# Nanobody design against an ABM domain-containing protein

The target is an ABM domain-containing protein from Streptomyces.

Target sequence: MTSGFALVARFELRDEAGADAFDALVEQMLADVKVHEPGALAYIVHTVPDEPLTRIFYELYEDQAAFDRHQEQPHAQYFLTESEQHTCSLHVTFLRPDAGKTRW

Starting nanobody, numbered sequentially rather than by an antibody scheme: QVQLQESGGGLVQAGGSLRLSCAASGTILGDYIVGWYRQAPGKERELVAGISSSGRTNYADSVKSRFTISRDNAKNTVYLQMNSLKPEDTAVYYCAAFKWTPNPRFYWGQGTQVTVSS

Predicted starting complex, target first:
Amino acid sequence: MTSGFALVARFELRDEAGADAFDALVEQMLADVKVHEPGALAYIVHTVPDEPLTRIFYELYEDQAAFDRHQEQPHAQYFLTESEQHTCSLHVTFLRPDAGKTRW
Amino acid sequence: QVQLQESGGGLVQAGGSLRLSCAASGTILGDYIVGWYRQAPGKERELVAGISSSGRTNYADSVKSRFTISRDNAKNTVYLQMNSLKPEDTAVYYCAAFKWTPNPRFYWGQGTQVTVSS
């Protein structure tokens, strides 16, 4: 994947009610990603064992342009703005795909 | 340190036009993704229009062809031109700016009221 673009986003959520609301927003956003963004090759939201208020997103795009198109989508912007109230912190690590296996 | 200020709202009759402005201080707004959002009483806030740092635009279906978002980097300002206004466009309009960094955060304006009378 010499042209791929990826990131890991770590959200720390305020409380359990906020986490439930956050997860509902994720469900809405993922539905739209699946329909509208063929350039999003993986979009996986993780819970973390023993960390009930943490969510980790792994996102893989076919290239930088696909990520740029993702961030301009209404569903992506809506997700970010509405999830902000439930989020204590957001940390992002940008990645360049190097090697891997993608089937599960 | 980053501040956004909306202006241009008001009362207008159905079919009329308004232009909203979102002026920024404390940063270069051209580096940000900027969105216009609206919230009517009793409704959830919705994204109306967005513009990326590269100038690519998007619109909610309810406002396509009637609203135009644009950016003037020399004035550090983003605009929303609203034409053919309908009573259902009545809301408080907000601008928000976001940039993908390792520790991203949103900046929000205080909002400007748009009221469309029939």

Nothing here rests on measured binding; every structure and outcome is a prediction.

## Trial 1: Gly50Glu

Within the binder, the Gly50Glu change greatly decreases predicted affinity for the target. Gly50, in CDR2, only grazes target Gln77, and with glutamate the complex cannot be modelled reliably. There may be no room for a charged side chain so close to the target. Gly50 stays.

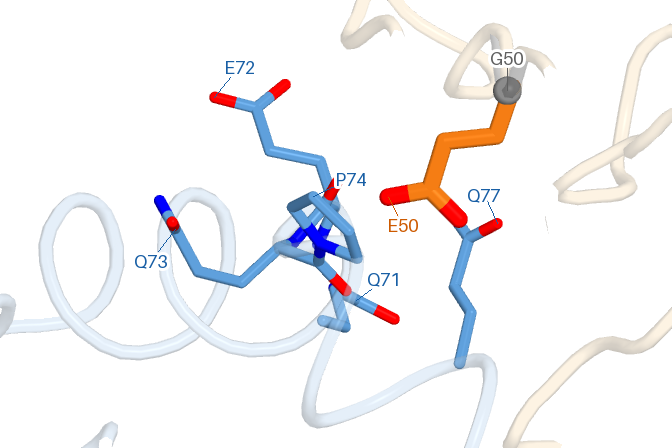
Gly50Glu overlaid on the earlier pose, with the old residue gray, the new one orange, and target Gln71, Glu72, Gln73, Pro74 and Gln77 blue. Each close-up shows one of several predicted models, with close polar atoms joined by dashes; the text goes by what most predictions agree on, which may be fewer bonds.

## Trial 2: Arg56His

Arg56His appears to have essentially no effect on predicted binding. In CDR2, Arg56 lies against target Glu72 and forms a salt bridge with it. Histidine keeps the packing without the bridge, which suggests that the charge pair adds little. The change is not kept.

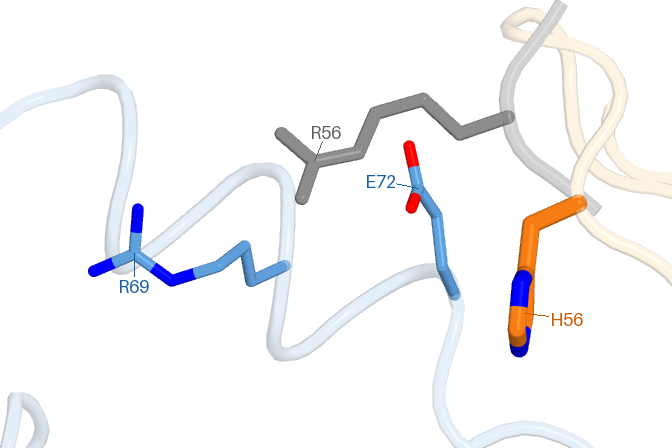
Arg56His with target Arg69 and Glu72.

## Trial 3: Thr101Leu/Asn103Ser

Introduce Thr101Leu/Asn103Ser and what you get is a steep decline in predicted binding. In CDR3, Thr101 brushes target Val92 and Phe94, while Asn103 hydrogen-bonds to target His91. The variant has no dependable placement, and this trial alone cannot separate the two changes. Both are dropped.

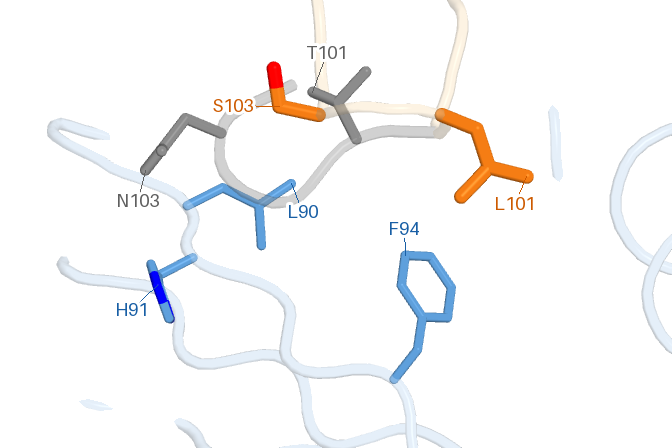
Thr101Leu/Asn103Ser with target Leu90, His91 and Phe94.

## Trial 4: Asn103Thr

Effect on affinity, Asn103Thr: little or none expected. Threonine trades the hydrogen bond to target His91 for glancing contact with Leu90 and His91, so that bond seems dispensable here. The starting nanobody remains the best design so far.

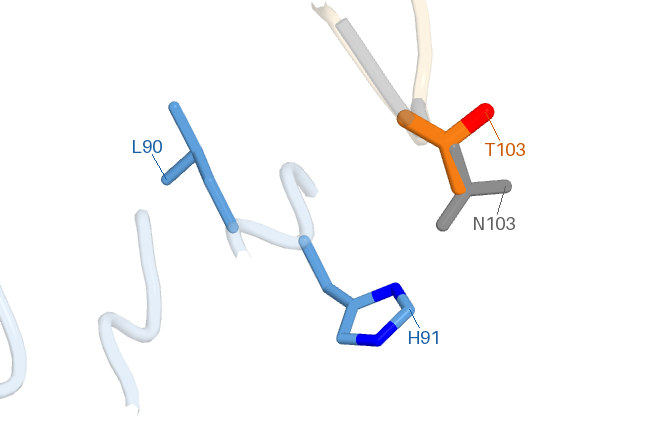
Asn103Thr with target Leu90 and His91.

## Trial 5: Pro104Met

Put simply, Pro104Met is predicted to make this binder stick much more tightly. In CDR3, Pro104 rests against Leu90 and Val92 on a target strand. Methionine keeps both contacts and adds a backbone-to-backbone hydrogen bond with Leu90. Unlike proline, it has a backbone NH to donate, and its flexible, nonpolar side chain may fit this hydrophobic patch better.

Elsewhere, binder Tyr37 gains a hydrogen bond to target Thr81, binder Phe98 gains packing against target Gln77 and Thr81, and binder Asn103 loses its bond to target His91. This becomes the best design so far.

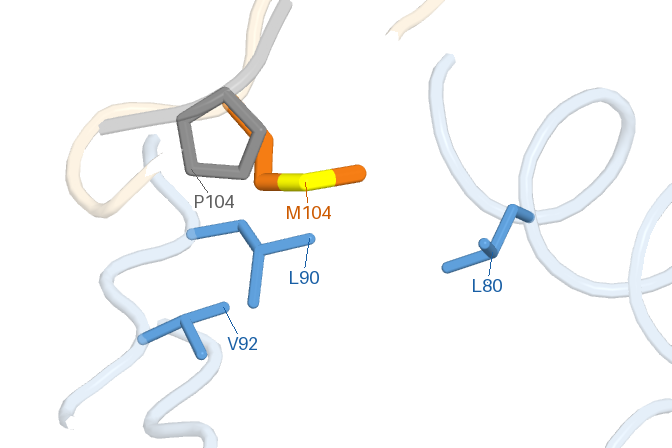
Pro104Met with target Leu80, Leu90 and Val92.

## Trial 6: Gly50Pro

Within the binder, the Gly50Pro change sharply decreases computed affinity. Glycine sits lightly beside target Gln77, whereas proline leaves the binding mode uncertain. Taken with the glutamate result, this suggests that the position needs glycine's small size or backbone freedom. Gly50 stays.

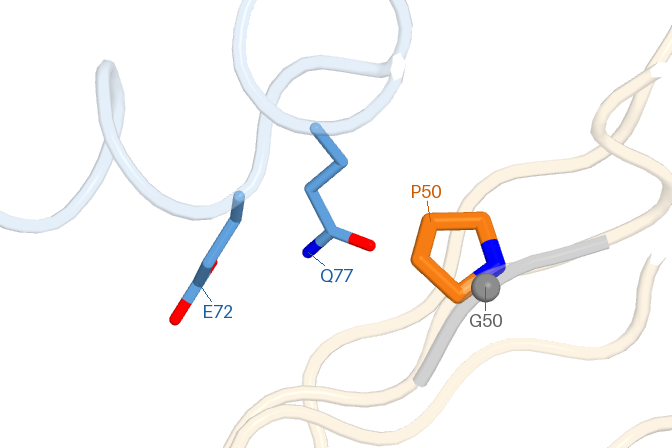
Gly50Pro with target Glu72 and Gln77.

## Trial 7: Ile33Tyr/Asn58Thr

Ile33Tyr/Asn58Thr appears to impair predicted binding severely. Ile33, in CDR1, lies against target Gln71 and Gln77. Asn58, in CDR2, touches target Pro74 and hydrogen-bonds to Gln77 and the Glu72 backbone. No reliable complex emerges for the variant. Tyrosine may be too bulky, or threonine too short to make those bonds. Neither is kept.

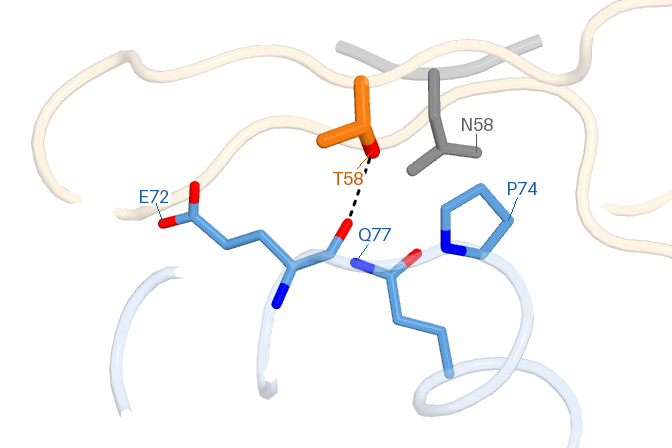
Asn58Thr with target Glu72, Pro74 and Gln77.

## Trial 8: Asn58Gly

Introduce Asn58Gly and modelled binding declines steeply. Glycine removes the side chain that reaches target Glu72, Pro74 and Gln77, and the binder can no longer be placed with certainty. As a lone change, it points to the asparagine's hydrogen bonds as a likely anchor for CDR2. Asn58 stays.

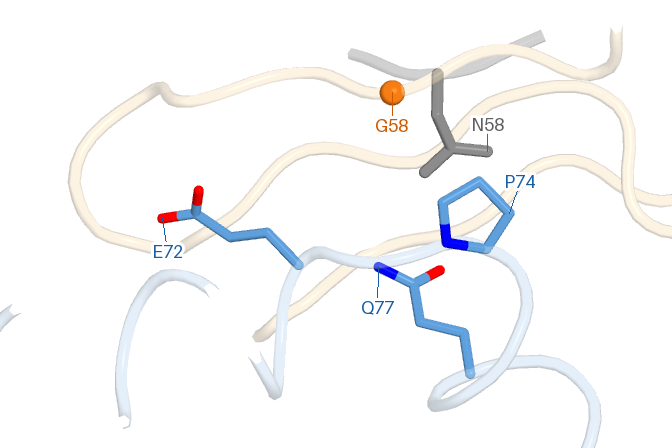
Asn58Gly with target Glu72, Pro74 and Gln77.

## Trial 9: Arg56Val

Predicted effect on affinity, Arg56Val: beneficial. Valine gives up the salt bridge with target Glu72 but still leans on that residue. Histidine does the same without a gain, so the contacts do not explain the difference. A compact, branched side chain may simply suit the local backbone. Val56 joins Met104 in the best design so far.

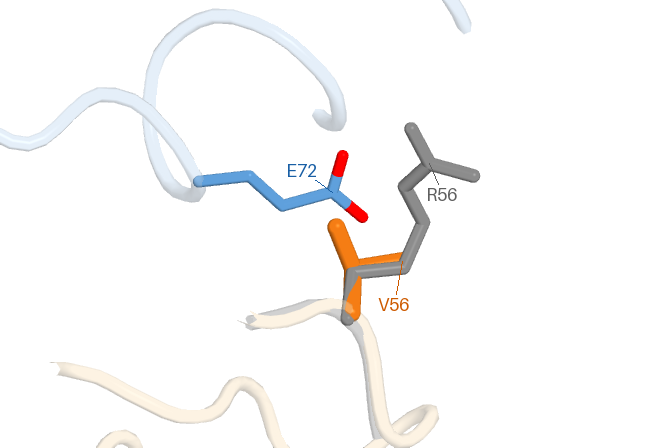
Arg56Val with target Glu72.

## Trial 10: Met104Pro

Put simply, Met104Pro makes this binder stick far less tightly in the prediction. The restored proline still meets target Leu90 and Val92. However, binder Tyr37 and Asn58 lose their hydrogen bonds to target Thr81 and Gln77, respectively, and binder Phe98 loses its packing against Gln77.

New contacts from binder Leu47 to target Gln77 and from binder Ser52 to target Glu72 apparently do not compensate. Position 104 seems to influence how the whole binder sits. Met104 stays.

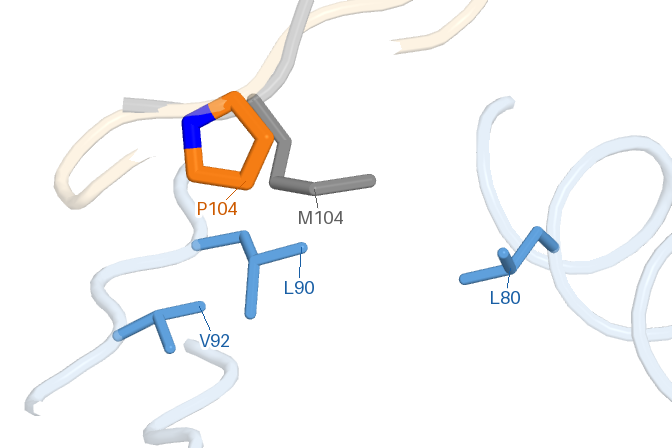
Met104Pro with target Leu80, Leu90 and Val92.

## Trial 11: Phe98Ser/Pro102Gly

Within the binder, the Phe98Ser/Pro102Gly changes greatly decrease expected affinity. In CDR3, Phe98 covers target Gln77, Leu80 and Thr81, while Pro102 touches target Phe94 and pairs its backbone with that of Val92. The variant yields no trustworthy arrangement. Loss of the aromatic ring, a looser loop or both could be responsible. Both changes are dropped.

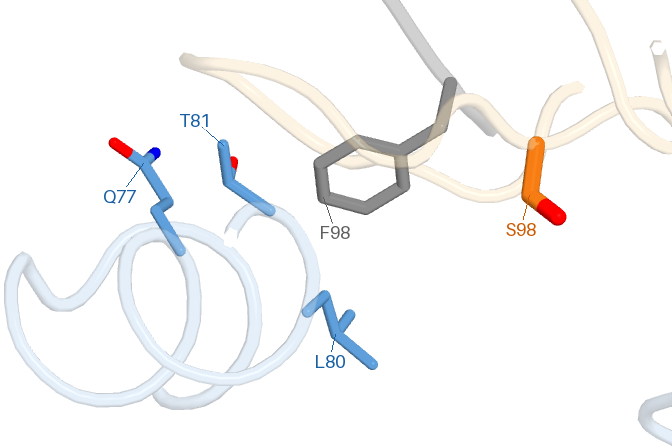
Phe98Ser with target Gln77, Leu80 and Thr81.

## Trial 12: Met104Ala

Met104Ala appears to impair computed binding heavily. Alanine keeps contact with target Leu90 but no longer reaches Val92, and binder Tyr37, Asn58 and Phe98 lose the same contacts as with proline. Alanine also has a backbone NH, so methionine's advantage probably depends on its longer side chain. Met104 stays.

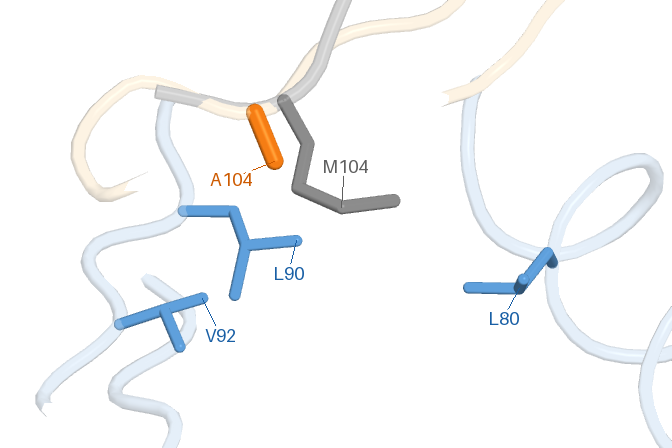
Met104Ala with target Leu80, Leu90 and Val92.

## Trial 13: Val56Pro/Phe106Gln

Introduce Val56Pro/Phe106Gln and what you get is a large decline in predicted binding. Val56 sits against target Glu72, and Phe106, in CDR3, spans target Leu80, Thr81, Glu84 and Leu90. The variant's position is too uncertain to assign contacts. Proline may distort CDR2, and polar glutamine may be a poor substitute for the ring between two leucines. Neither is kept.

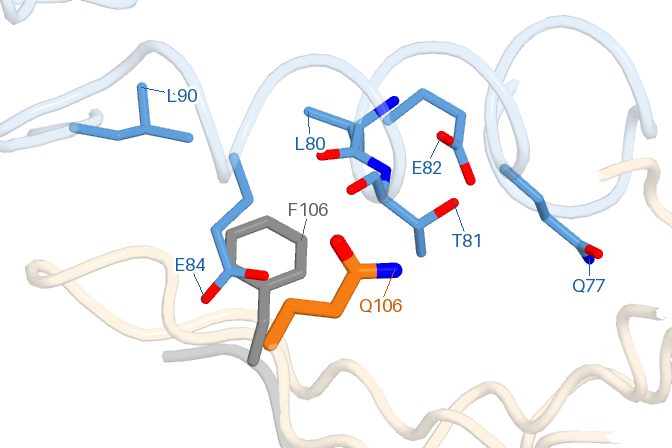
Phe106Gln overlaid on the earlier pose, with target Gln77, Leu80, Thr81, Glu82, Glu84 and Leu90.

## Trial 14: Thr101Leu

Expected effect on affinity, Thr101Leu: strongly detrimental. Threonine only skims target Val92 and Phe94, yet leucine leaves no convincing complex. Such faint contacts do not explain the loss; threonine may instead support the shape of CDR3. This change alone could account for the outcome of trial 3. Thr101 stays.

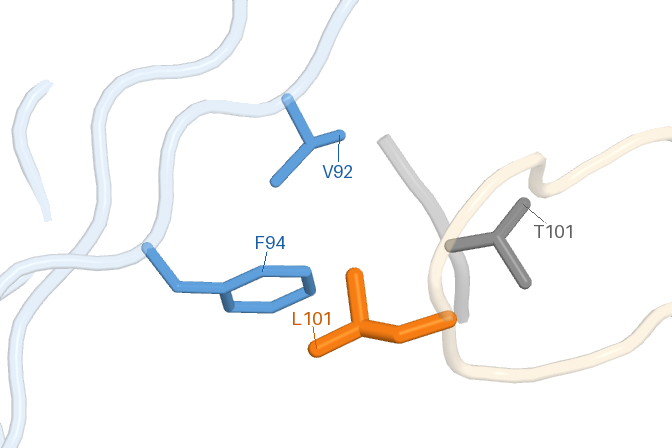
Thr101Leu overlaid on the earlier pose, with target Val92 and Phe94.

## Trial 15: Ile33Leu

Put simply, Ile33Leu is predicted to make this binder stick much less tightly. Isoleucine fits against target Gln71 and Gln77, while the leucine variant cannot be positioned reliably. The two residues match in size, so the branching of the side chain probably matters. Ile33 stays.

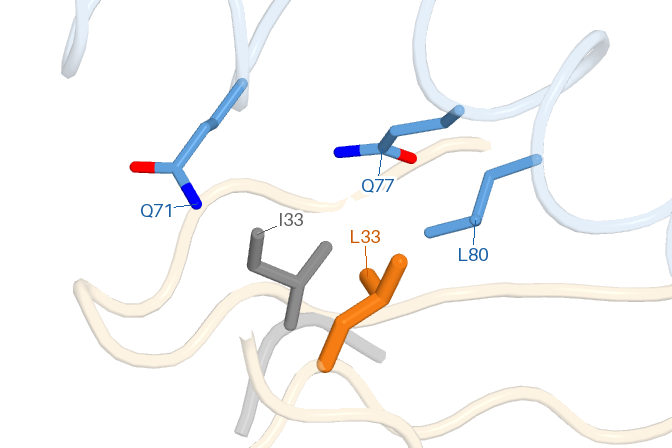
Ile33Leu with target Gln71, Gln77 and Leu80.

## Trial 16: Ile33Gln/Ser52Arg

Within the binder, the Ile33Gln/Ser52Arg changes sharply decrease modelled affinity. Ile33 contacts target Gln71 and Gln77, and Ser52, in CDR2, just reaches target Glu72. With both replaced, the binding mode is unresolved. Arginine could in principle pair with Glu72, but its bulk may crowd the site, and losing isoleucine may be damaging enough alone. Neither change is kept.

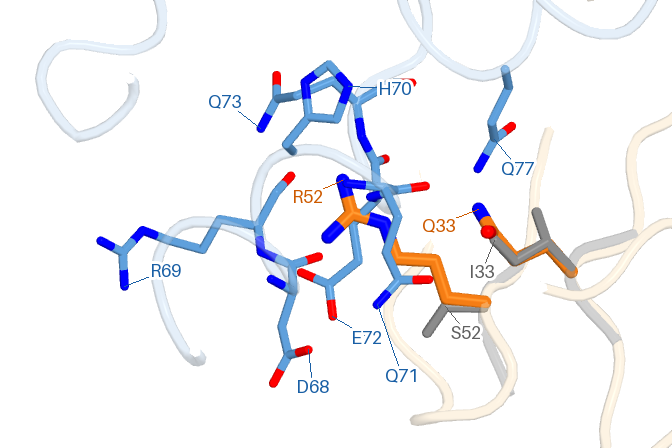
Ile33Gln/Ser52Arg overlaid on the earlier pose, with target Asp68 through Gln73 and Gln77.

## Trial 17: Met104Ala/Phe106Leu

Met104Ala/Phe106Leu appears to impair predicted binding severely. Met104 and Phe106 together cover target Leu80, Thr81, Glu84, Leu90 and Val92, and shrinking both leaves no credible placement. Met104Ala is already very costly alone, so the effect of leucine remains unknown. Both changes are dropped.

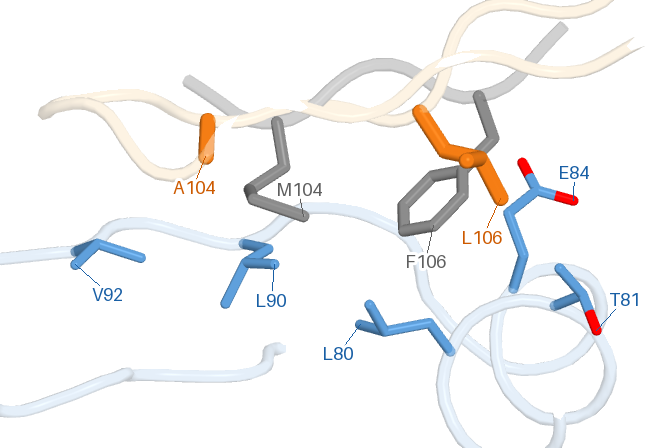
Met104Ala/Phe106Leu with target Leu80, Thr81, Glu84, Leu90 and Val92.

## Trial 18: Phe98Tyr/Asn103Asp

Introduce Phe98Tyr/Asn103Asp and what you get is an improvement in predicted binding. Tyr98 keeps an aromatic ring against target Leu80 and Thr81 but gives up Gln77. Where Asn103 only brushes target Leu90 and His91, Asp103 hydrogen-bonds to His91, plausibly because a carboxylate is a good acceptor for histidine.

Binder Arg45 also gains packing against target Glu82, while binder Ile33 loses its packing against target Gln71. Neither change is tested alone, so neither can take the credit. Both are carried forward.

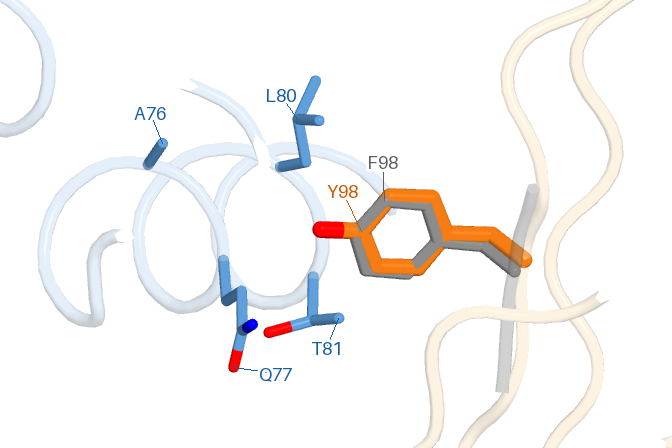
Phe98Tyr with target Ala76, Gln77, Leu80 and Thr81.

## Final design: Arg56Val/Phe98Tyr/Asn103Asp/Pro104Met

The best design overall is predicted to bind far better than the starting nanobody, and its interface is modelled with confidence.

Final sequence: QVQLQESGGGLVQAGGSLRLSCAASGTILGDYIVGWYRQAPGKERELVAGISSSGVTNYADSVKSRFTISRDNAKNTVYLQMNSLKPEDTAVYYCAAYKWTPDMRFYWGQGTQVTVSS

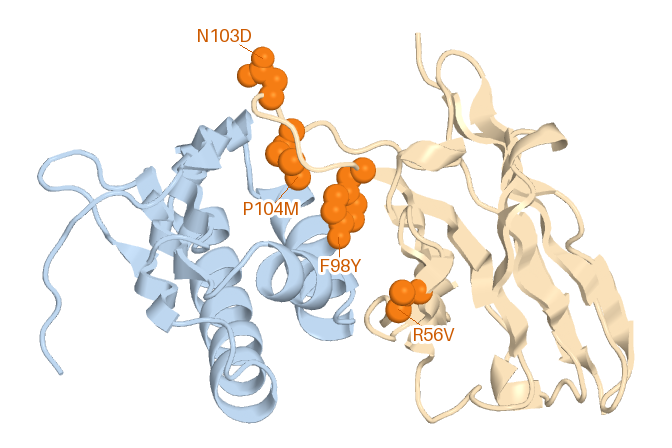
The whole final complex, with the target pale blue, the binder pale orange, and the Val56, Tyr98, Asp103 and Met104 side chains as orange spheres.

## What this target wants from a binder

The predictions favor a CDR3 that lays large hydrophobic side chains across the target's helix and strand. Binder Trp100, never varied, contacts target Leu7, Phe67, Gln71, Leu80, Val92 and Phe94. Aromatic rings at binder positions 98 and 106 cover target Leu80 and Thr81. Methionine at 104, reaching target Leu90 and Val92, gives the clearest gain. Binder Pro102 and Met104 also bond to the strand's backbone, while Asp103 offers target His91 an acceptor.

Around target Glu72, Pro74 and Gln77, the predictions favor a close fit: isoleucine at binder position 33, glycine at 50, a compact valine at 56 and a hydrogen-bonding asparagine at 58. Framework residues also take part, though none is varied. Tyr37 and Trp108 hydrogen-bond to target Thr81 and Glu84, respectively, Arg45 forms a salt bridge with target Glu82, and Leu47 rests on target Pro74 and Tyr78.

In the binder, the predictions argue against glutamate or proline at 50, glycine at 58, leucine at 33 or 101, and proline or alanine at 104. Removing the ring at 98 or 106 also looks risky, although that evidence comes only from paired changes.